A binder at this site must cover greasy side chains that lie among charged ones. The target, a DUF1871 domain-containing protein from an unclassified Geomicrobium, offers leucines, a tryptophan and other nonpolar groups on its helices and loops, interspersed with acidic residues and an arginine. Burying the nonpolar groups pays, but stripping water from an unpartnered charge is costly.

Target sequence: MTQTIEIAVKKIIDEWDPQLLLLGGAPLDEYDVEIKQIIVQLEKTSDANHLANRIKQIFDESFSDDHDWNACVRVAHIIWQERSSNH

Starting nanobody: QVQLVESGGGLVQAGGSLRLSCAASGITDSITSMGWYRQAPGKERELVAGISIFLDEPYYADSVKGRFTISRDNAKNTVYLQMNSLKPEDTAVYYCAALRLSGEPKTYWGQGTQVTVSS

Predicted starting complex, target first:
Amino acid sequence: MTQTIEIAVKKIIDEWDPQLLLLGGAPLDEYDVEIKQIIVQLEKTSDANHLANRIKQIFDESFSDDHDWNACVRVAHIIWQERSSNH
Amino acid sequence: QVQLVESGGGLVQAGGSLRLSCAASGITDSITSMGWYRQAPGKERELVAGISIFLDEPYYADSVKGRFTISRDNAKNTVYLQMNSLKPEDTAVYYCAALRLSGEPKTYWGQGTQVTVSS
Repeated sequence: MTQTIEIAVKKIIDEWDPQLLLLGGAPLDEYDVEIKQIIVQLEKTSDANHLANRIKQIFDESFSDDHDWNACVRVAHIIWQERSSNH
Repeated sequence: QVQLVESGGGLVQAGGSLRLSCAASGITDSITSMGWYRQAPGKERELVAGISIFLDEPYYADSVKGRFTISRDNAKNTVYLQMNSLKPEDTAVYYCAALRLSGEPKTYWGQGTQVTVSS
């Protein structure tokens, strides 16, 4: 996984801000644990919808919440397009 | 470098409605989310509702789901909070917040607008 994809994933997740914790003033590394997990899963997934399921699992477990499936799909597709653009 | 101007607060009877507005100005091109927080006397500031500009996805605190609706206009720099079926426990100062992630990341806060719900 290139540093370019790691930067892209962090940007996408932080801009998503799914718990609005960054809006509320949380430190900028608030989602970095989940971002690392997503990077690992990105190498193990076969398509964007598979990645979306893993993103949802990661965030639902981390925050004990039910994250919106359509949001997870949209985030996963953006990440998947970045991977494809970077090889 | 971002200014937030809130409006729409006031006094309303229980069961009533209010609509809050928050307009952002200044360097707004990197605002990624906006939302509303509230703080009642003696309590901590709490999230009410927010919206990711990036995904245009709303988020609501459990206490307001089904009663409050966050929205924004197509210009992306103004958010609204439609508050229906108001209860006395909704009484608080409501603050607009906006997150700017580009450059030096920072959350900007408005001055607050008082919402008072009489029983």

Every structure and every effect on binding described here is a computed prediction, not a measurement. Numbering is sequential along each chain and follows no antibody scheme. Each step makes swaps in the template, the best binder so far; swapped residues are always the binder's, and the residues they touch are the target's.

The first step pairs S52→Y in CDR2 with T107→S in CDR3. S52 hydrogen-bonds to the backbone of target E15, while T107 bonds to the backbone of L22 and L23 and rests against L23. The predicted effect is to reduce binding sharply. No reliable complex emerges, so the cause is uncertain, though tyrosine may be too large for the serine's place. The template stands.

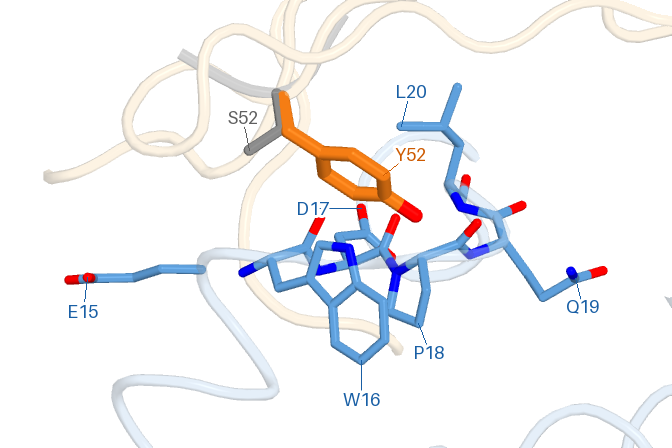
S52→Y, with the variant laid onto the earlier pose near target E15, W16 and L20; old side chains are gray, new ones orange and target residues blue. Dashes in these pictures mark polar contacts in a single prediction; some don't hold up in repeat predictions, and the text doesn't count them.

The next step makes S52→T and L55→V in CDR2. S52 has its bond to E15; L55 touches W16, A71 and R74, and its backbone bonds to R74. After these swaps, the binder is expected to gain affinity. T52 bonds to the backbone of both E15 and W16 and touches W16 and L20. V55 only grazes the target, but binder F54 gains V75 and a backbone bond to R74. The loop may settle better, although neither swap can claim the credit alone. Both enter the template.

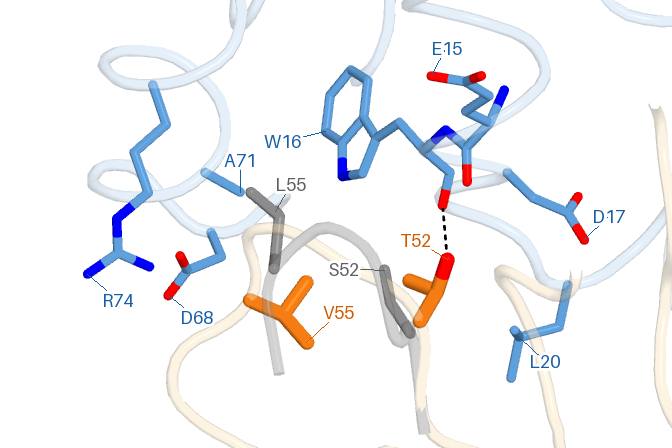
L55→V and S52→T, with the old binder laid onto the new pose near target E15, W16, A71 and R74.

Now T52→S accompanies P105→A in CDR3. T52 holds E15, W16 and L20, and P105 lies against L28. Predicted binding stays about level. S52 keeps only its bond and contact with W16, and A105 still reaches L28. Binder V55 and E57 gain contacts with W16 while F54 loses its recent additions, so the changes may cancel. The template is unchanged.

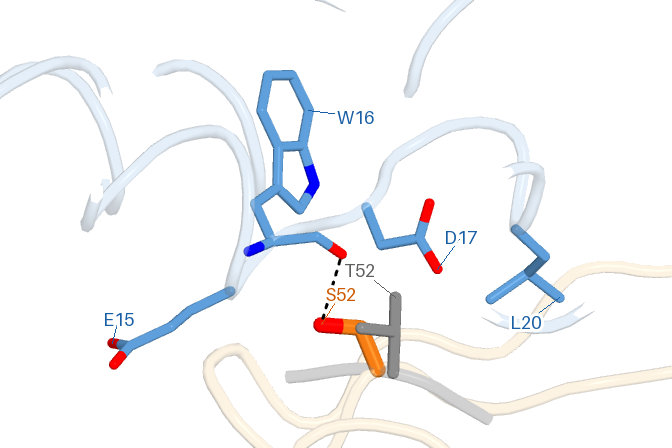
T52→S beside target E15, W16, D17 and L20.

P105→A is then combined with F54→L in CDR2. Proline touches L28; the phenylalanine spans I12, W16, A71, R74, V75 and I78, with a backbone bond to R74. The modelled interface is likely better than the template's. L54 sits among I12, E15, W16 and I78, A105 retains L28, and binder V55 closes on R74, although binder D56 loses its salt bridge to that arginine. Leucine may fit this largely nonpolar patch more comfortably than a rigid ring, but it is not tested alone. Both swaps are kept.

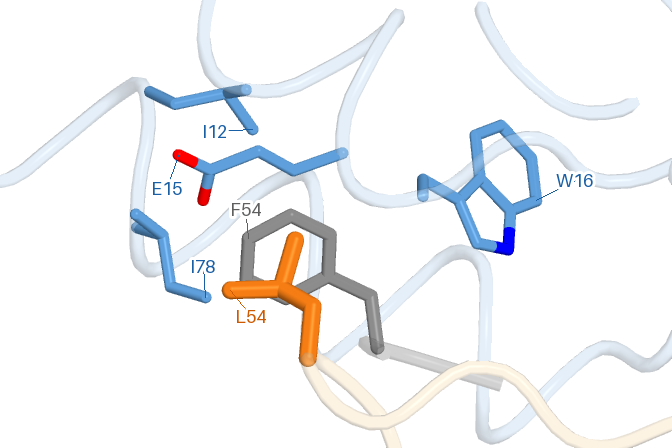
F54→L, with the old binder laid onto the new pose near target I12, E15, W16 and I78.

In CDR3 come L99→I and L101→R. L99 covers target L22 and L23, and L101 lies along D14 and E15. The computed effect is to weaken binding. I99 keeps both partners, while R101 forms a salt bridge with D14 but leaves E15. An exposed ion pair may not repay the lost packing, or isoleucine's branching may fit less well. Neither is retained.

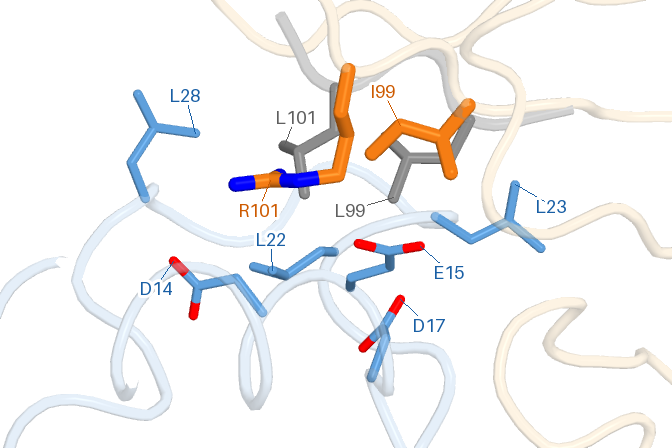
L101→R and L99→I near target D14, E15, L22 and L23.

Next are M34→I in CDR1 and L54→W. M34 only brushes L23, whereas L54 meets I12, E15, W16 and I78. After this step, the binder is predicted to lose affinity. I34 remains peripheral. W54 gains V75 and a bond to the E15 backbone but gives up W16, suggesting that the large ring sits differently in the patch. The template stays.

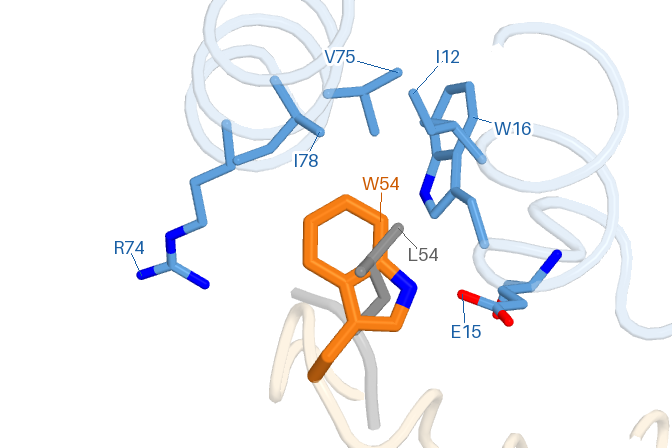
L54→W among target I12, E15, W16, V75 and I78.

Two CDR3 swaps follow, L99→E and E104→P. L99 covers L22 and L23, and E104 skims L28. Predicted binding falls steeply, and the binder cannot be placed with confidence. A carboxylate against two leucines would be costly to bury, and proline could also distort the loop. Both are discarded.

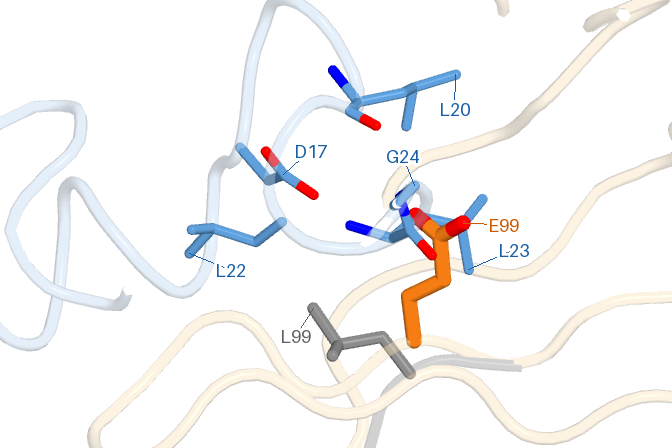
L99→E, with the variant laid onto the earlier pose near target L20, L22 and L23.

Another step joins T32→L in CDR1 to L101→N. T32 touches E15, and L101 touches D14 and E15. The modelled interface is likely far worse than the template's. L32 still meets E15, but N101 finds no lasting partner and binder T52 slips off W16. The shorter, polar asparagine probably cannot replace leucine's packing, though L32 may share the blame. The template holds.

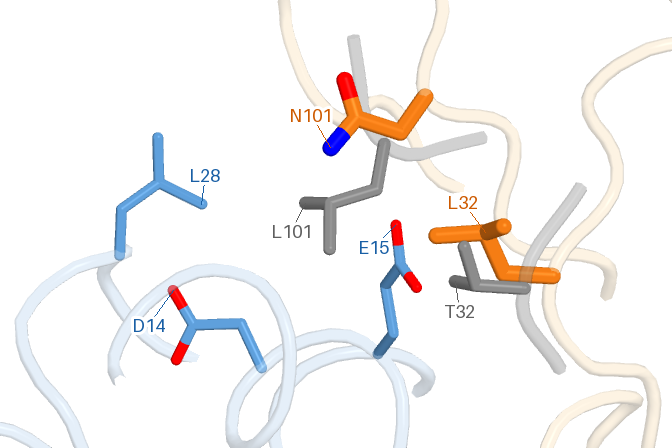
L101→N and T32→L near target D14, E15 and L28.

G50→S and E57→S in CDR2 now arrive with A97→R and L99→E in CDR3. G50 grazes L20, E57 touches A71 near the like-charged D68, A97 meets L23, and L99 covers L22 and L23. The expected effect is to cut binding severely, and no dependable arrangement is found. Two new charges facing target L23 are plausible culprits, but the swaps cannot be separated. None is kept.

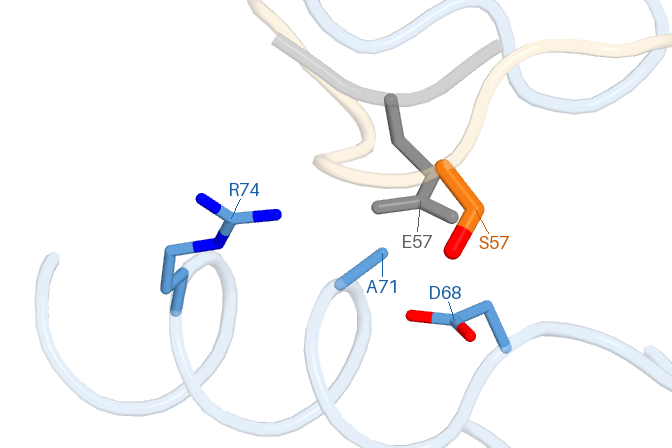
E57→S, with the variant laid onto the earlier pose near target D68, A71 and R74.

The following step makes T52→S, I53→F and E57→D in CDR2, with K106→T in CDR3. In the current template T52 rests on W16, E57 touches A71 near D68, and I53 and K106 have no stable partners. Afterward, the binder shows a predicted gain in affinity. S52 bonds to the backbone of E15 and W16, D57 touches and hydrogen-bonds to W16 while keeping A71, and binder V55 gains V75. F53 and T106 remain unengaged. A firmer hold around W16 may explain the gain, despite D57's proximity to D68. All four join the template.

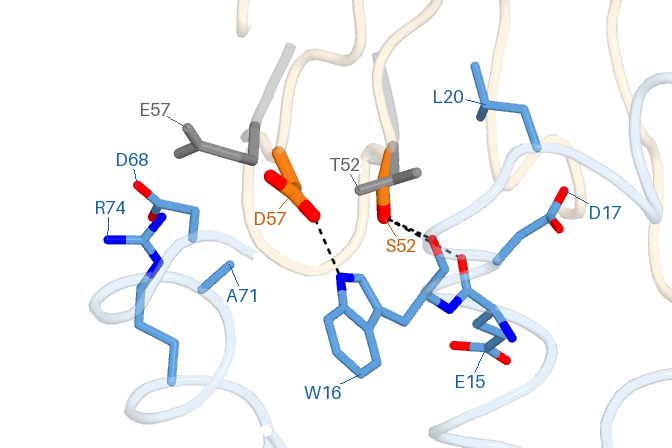
E57→D and T52→S near target E15, W16, D68 and A71.

Then come S52→P, L54→A, D57→Q and, in CDR3, A98→L. S52 and D57 both bond to W16, L54 fills the patch between I12 and I78, and A98 skirts L23. Computed binding goes down. P52 touches W16 without hydrogen bonds, A54 merely brushes R74, Q57 leaves W16 for D68 and A71, and L98 stays marginal. New bonds from binder Y37 and Y59 apparently fail to offset the loosened grip on W16. The template is retained.

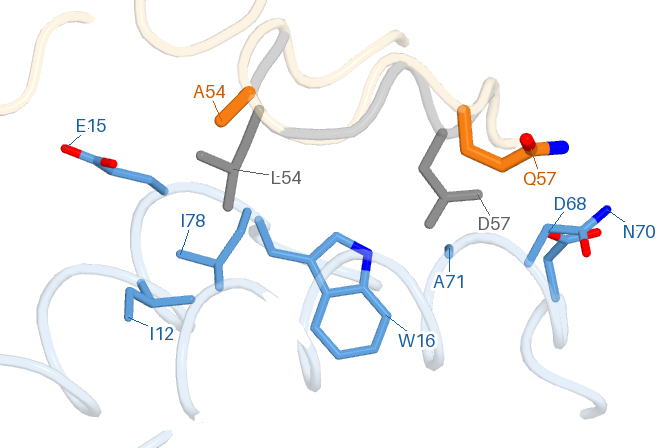
D57→Q and L54→A near target I12, W16, D68, A71 and I78.

G35→K in CDR1 is tried with S52→D. G35 lies just at the edge of L23, and S52 bonds to the backbone of E15 and W16. The predicted interface is likely much poorer than the template's, with no trustworthy placement of the binder. Lysine may lack room where glycine stood, or aspartate may be repelled by nearby target acids. The pair is dropped.

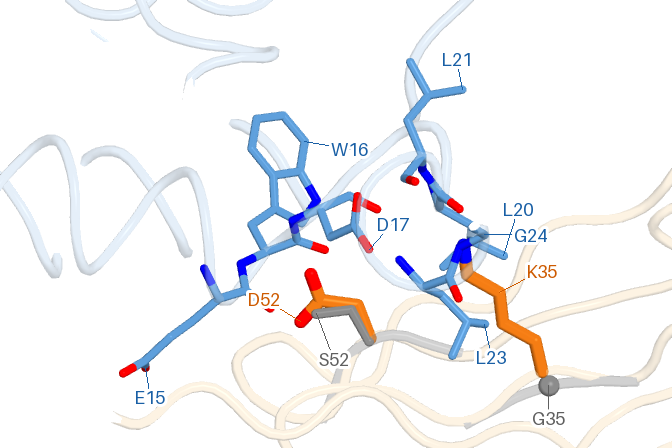
S52→D and G35→K, with the variant laid onto the earlier pose near target E15, W16 and L23.

The next swaps are D57→T and E104→D. D57 bonds to W16 and touches A71 near D68; E104 skims L28. The predicted effect on binding is essentially nil. T57 touches D68 and A71 but loses W16, D104 stays peripheral, and binder V55 loses V75. Relief of charge repulsion may balance the lost contacts. The template stands.

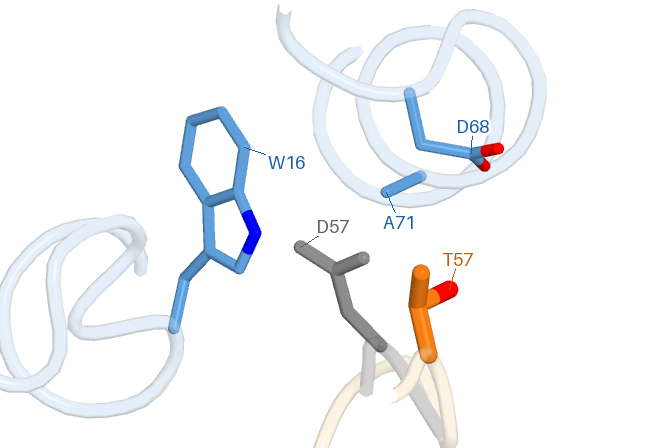
D57→T beside target W16, D68 and A71.

T32→R is paired with G50→L. T32 touches E15, and G50 grazes L20. After these swaps, the binder is expected to lose a great deal of affinity, and no convincing complex forms in the model. Arginine could in principle pair with E15, but both replacements add considerable bulk, so crowding is a reasonable guess. Neither is adopted.

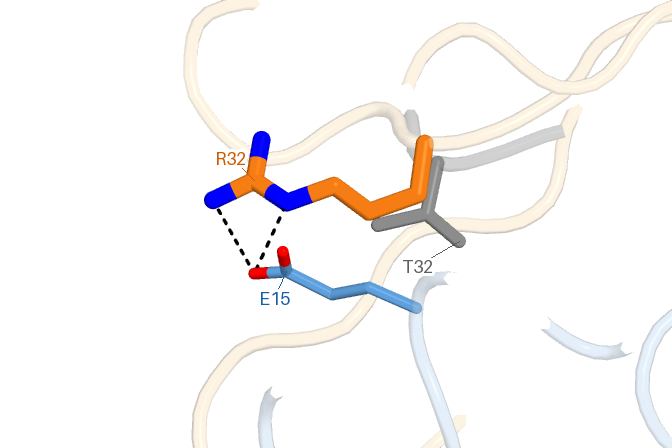
T32→R beside target E15.

Now V55→H accompanies L101→I. V55 meets A71, R74 and V75, with a backbone bond to R74, and L101 lies along D14 and E15. Predicted binding declines. H55 touches R74 and I78 but loses that bond, I101 trades E15 for L28, and binder L54 leaves I12. These losses seem to outweigh a new salt bridge from binder D57 to R74. The template stays.

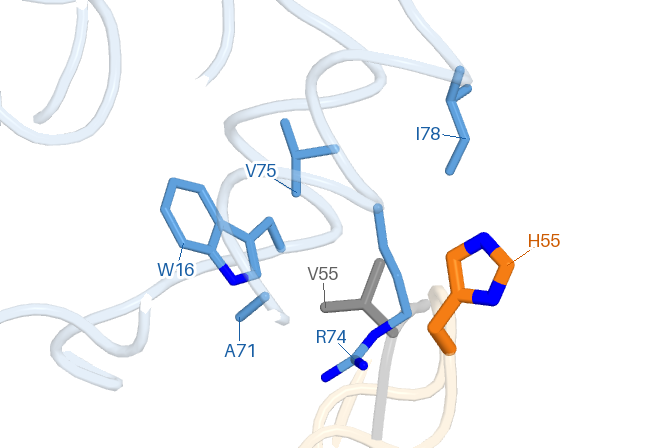
V55→H near target A71, R74, V75 and I78.

S52→D returns, this time with S33→A in CDR1. S52 bonds to the backbone of E15 and W16, while S33 lightly touches D17, L20 and L23. The computed interface is likely better than the template's. D52 rests on W16 without those bonds, and A33 only brushes L23, so the contacts do not explain the gain. Aspartate is evidently acceptable in this setting, which shifts suspicion for the earlier loss toward G35→K. Both swaps enter the template.

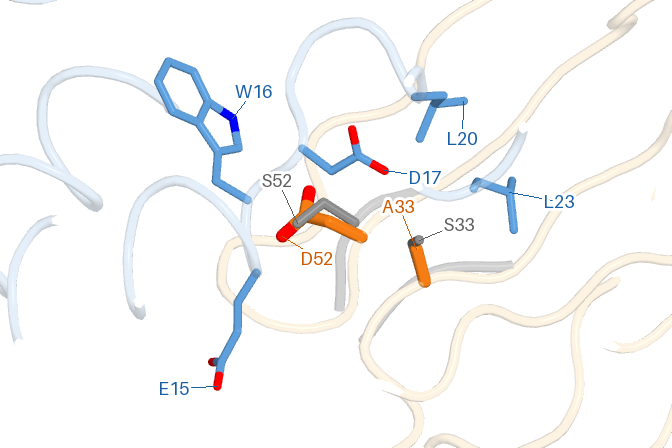
S52→D and S33→A near target E15, W16, D17, L20 and L23.

V55→W is combined with Y59→A in CDR2. V55 touches W16, R74 and V75 and bonds to R74 through its backbone; Y59 covers Q19 and L20. The predicted effect is to reduce binding greatly. W55 keeps the same neighbors but loses the bond, and A59 retains only L20. Binder D57 gains a salt bridge to R74, yet D52 leaves W16 and L54 leaves I12 and E15. Tryptophan may displace the loop while alanine removes support. Both are discarded.

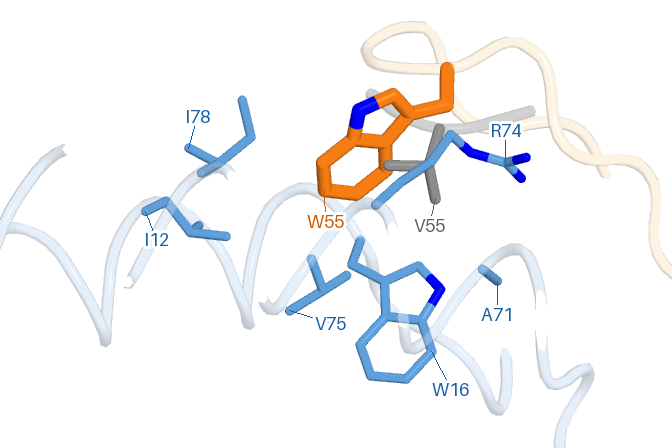
V55→W near target I12, W16, R74 and V75.

The best design is therefore the template carrying S33→A, S52→D, I53→F, F54→L, L55→V, E57→D, P105→A and K106→T. Its modelled interface is confident, and it is predicted to bind far better than the starting nanobody.

Final sequence: QVQLVESGGGLVQAGGSLRLSCAASGITDSITAMGWYRQAPGKERELVAGIDFLVDDPYYADSVKGRFTISRDNAKNTVYLQMNSLKPEDTAVYYCAALRLSGEATTYWGQGTQVTVSS

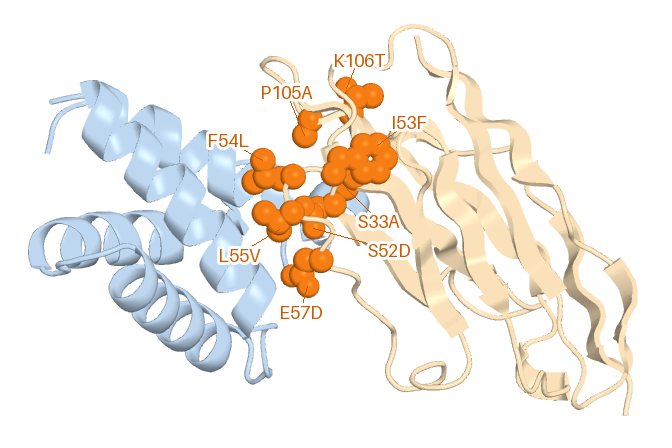
The whole final complex, with the target pale blue, the binder pale orange and side chains that differ from the start as orange spheres.

The predictions favor a binder that covers two nonpolar areas with closely fitted side chains. Around target W16, CDR2 does best with medium-sized aliphatic residues: L54 reaching I12 and I78, and V55 meeting V75 while its backbone bonds to R74. Compact residues suit binder position 52, where serine, threonine and aspartate all serve, and position 57 accepts a short polar side chain. Around target L20, L22 and L23, the favored cover comes from binder Y37, L47, Y59, A97 and L99, with Y37 and T107 also bonding to the target backbone. At the acidic edge, binder T32 against E15 and L101 along D14 and E15 are preferred to every replacement tried.

Because the swaps come in groups, the warnings are inferences. The predictions disfavor charges facing the target's leucines, bulk at binder positions 32, 35, 50 and 52, tryptophan at 54 or 55, and trimming L54 or Y59 to alanine. They also give no support to buying a salt bridge at the price of close packing.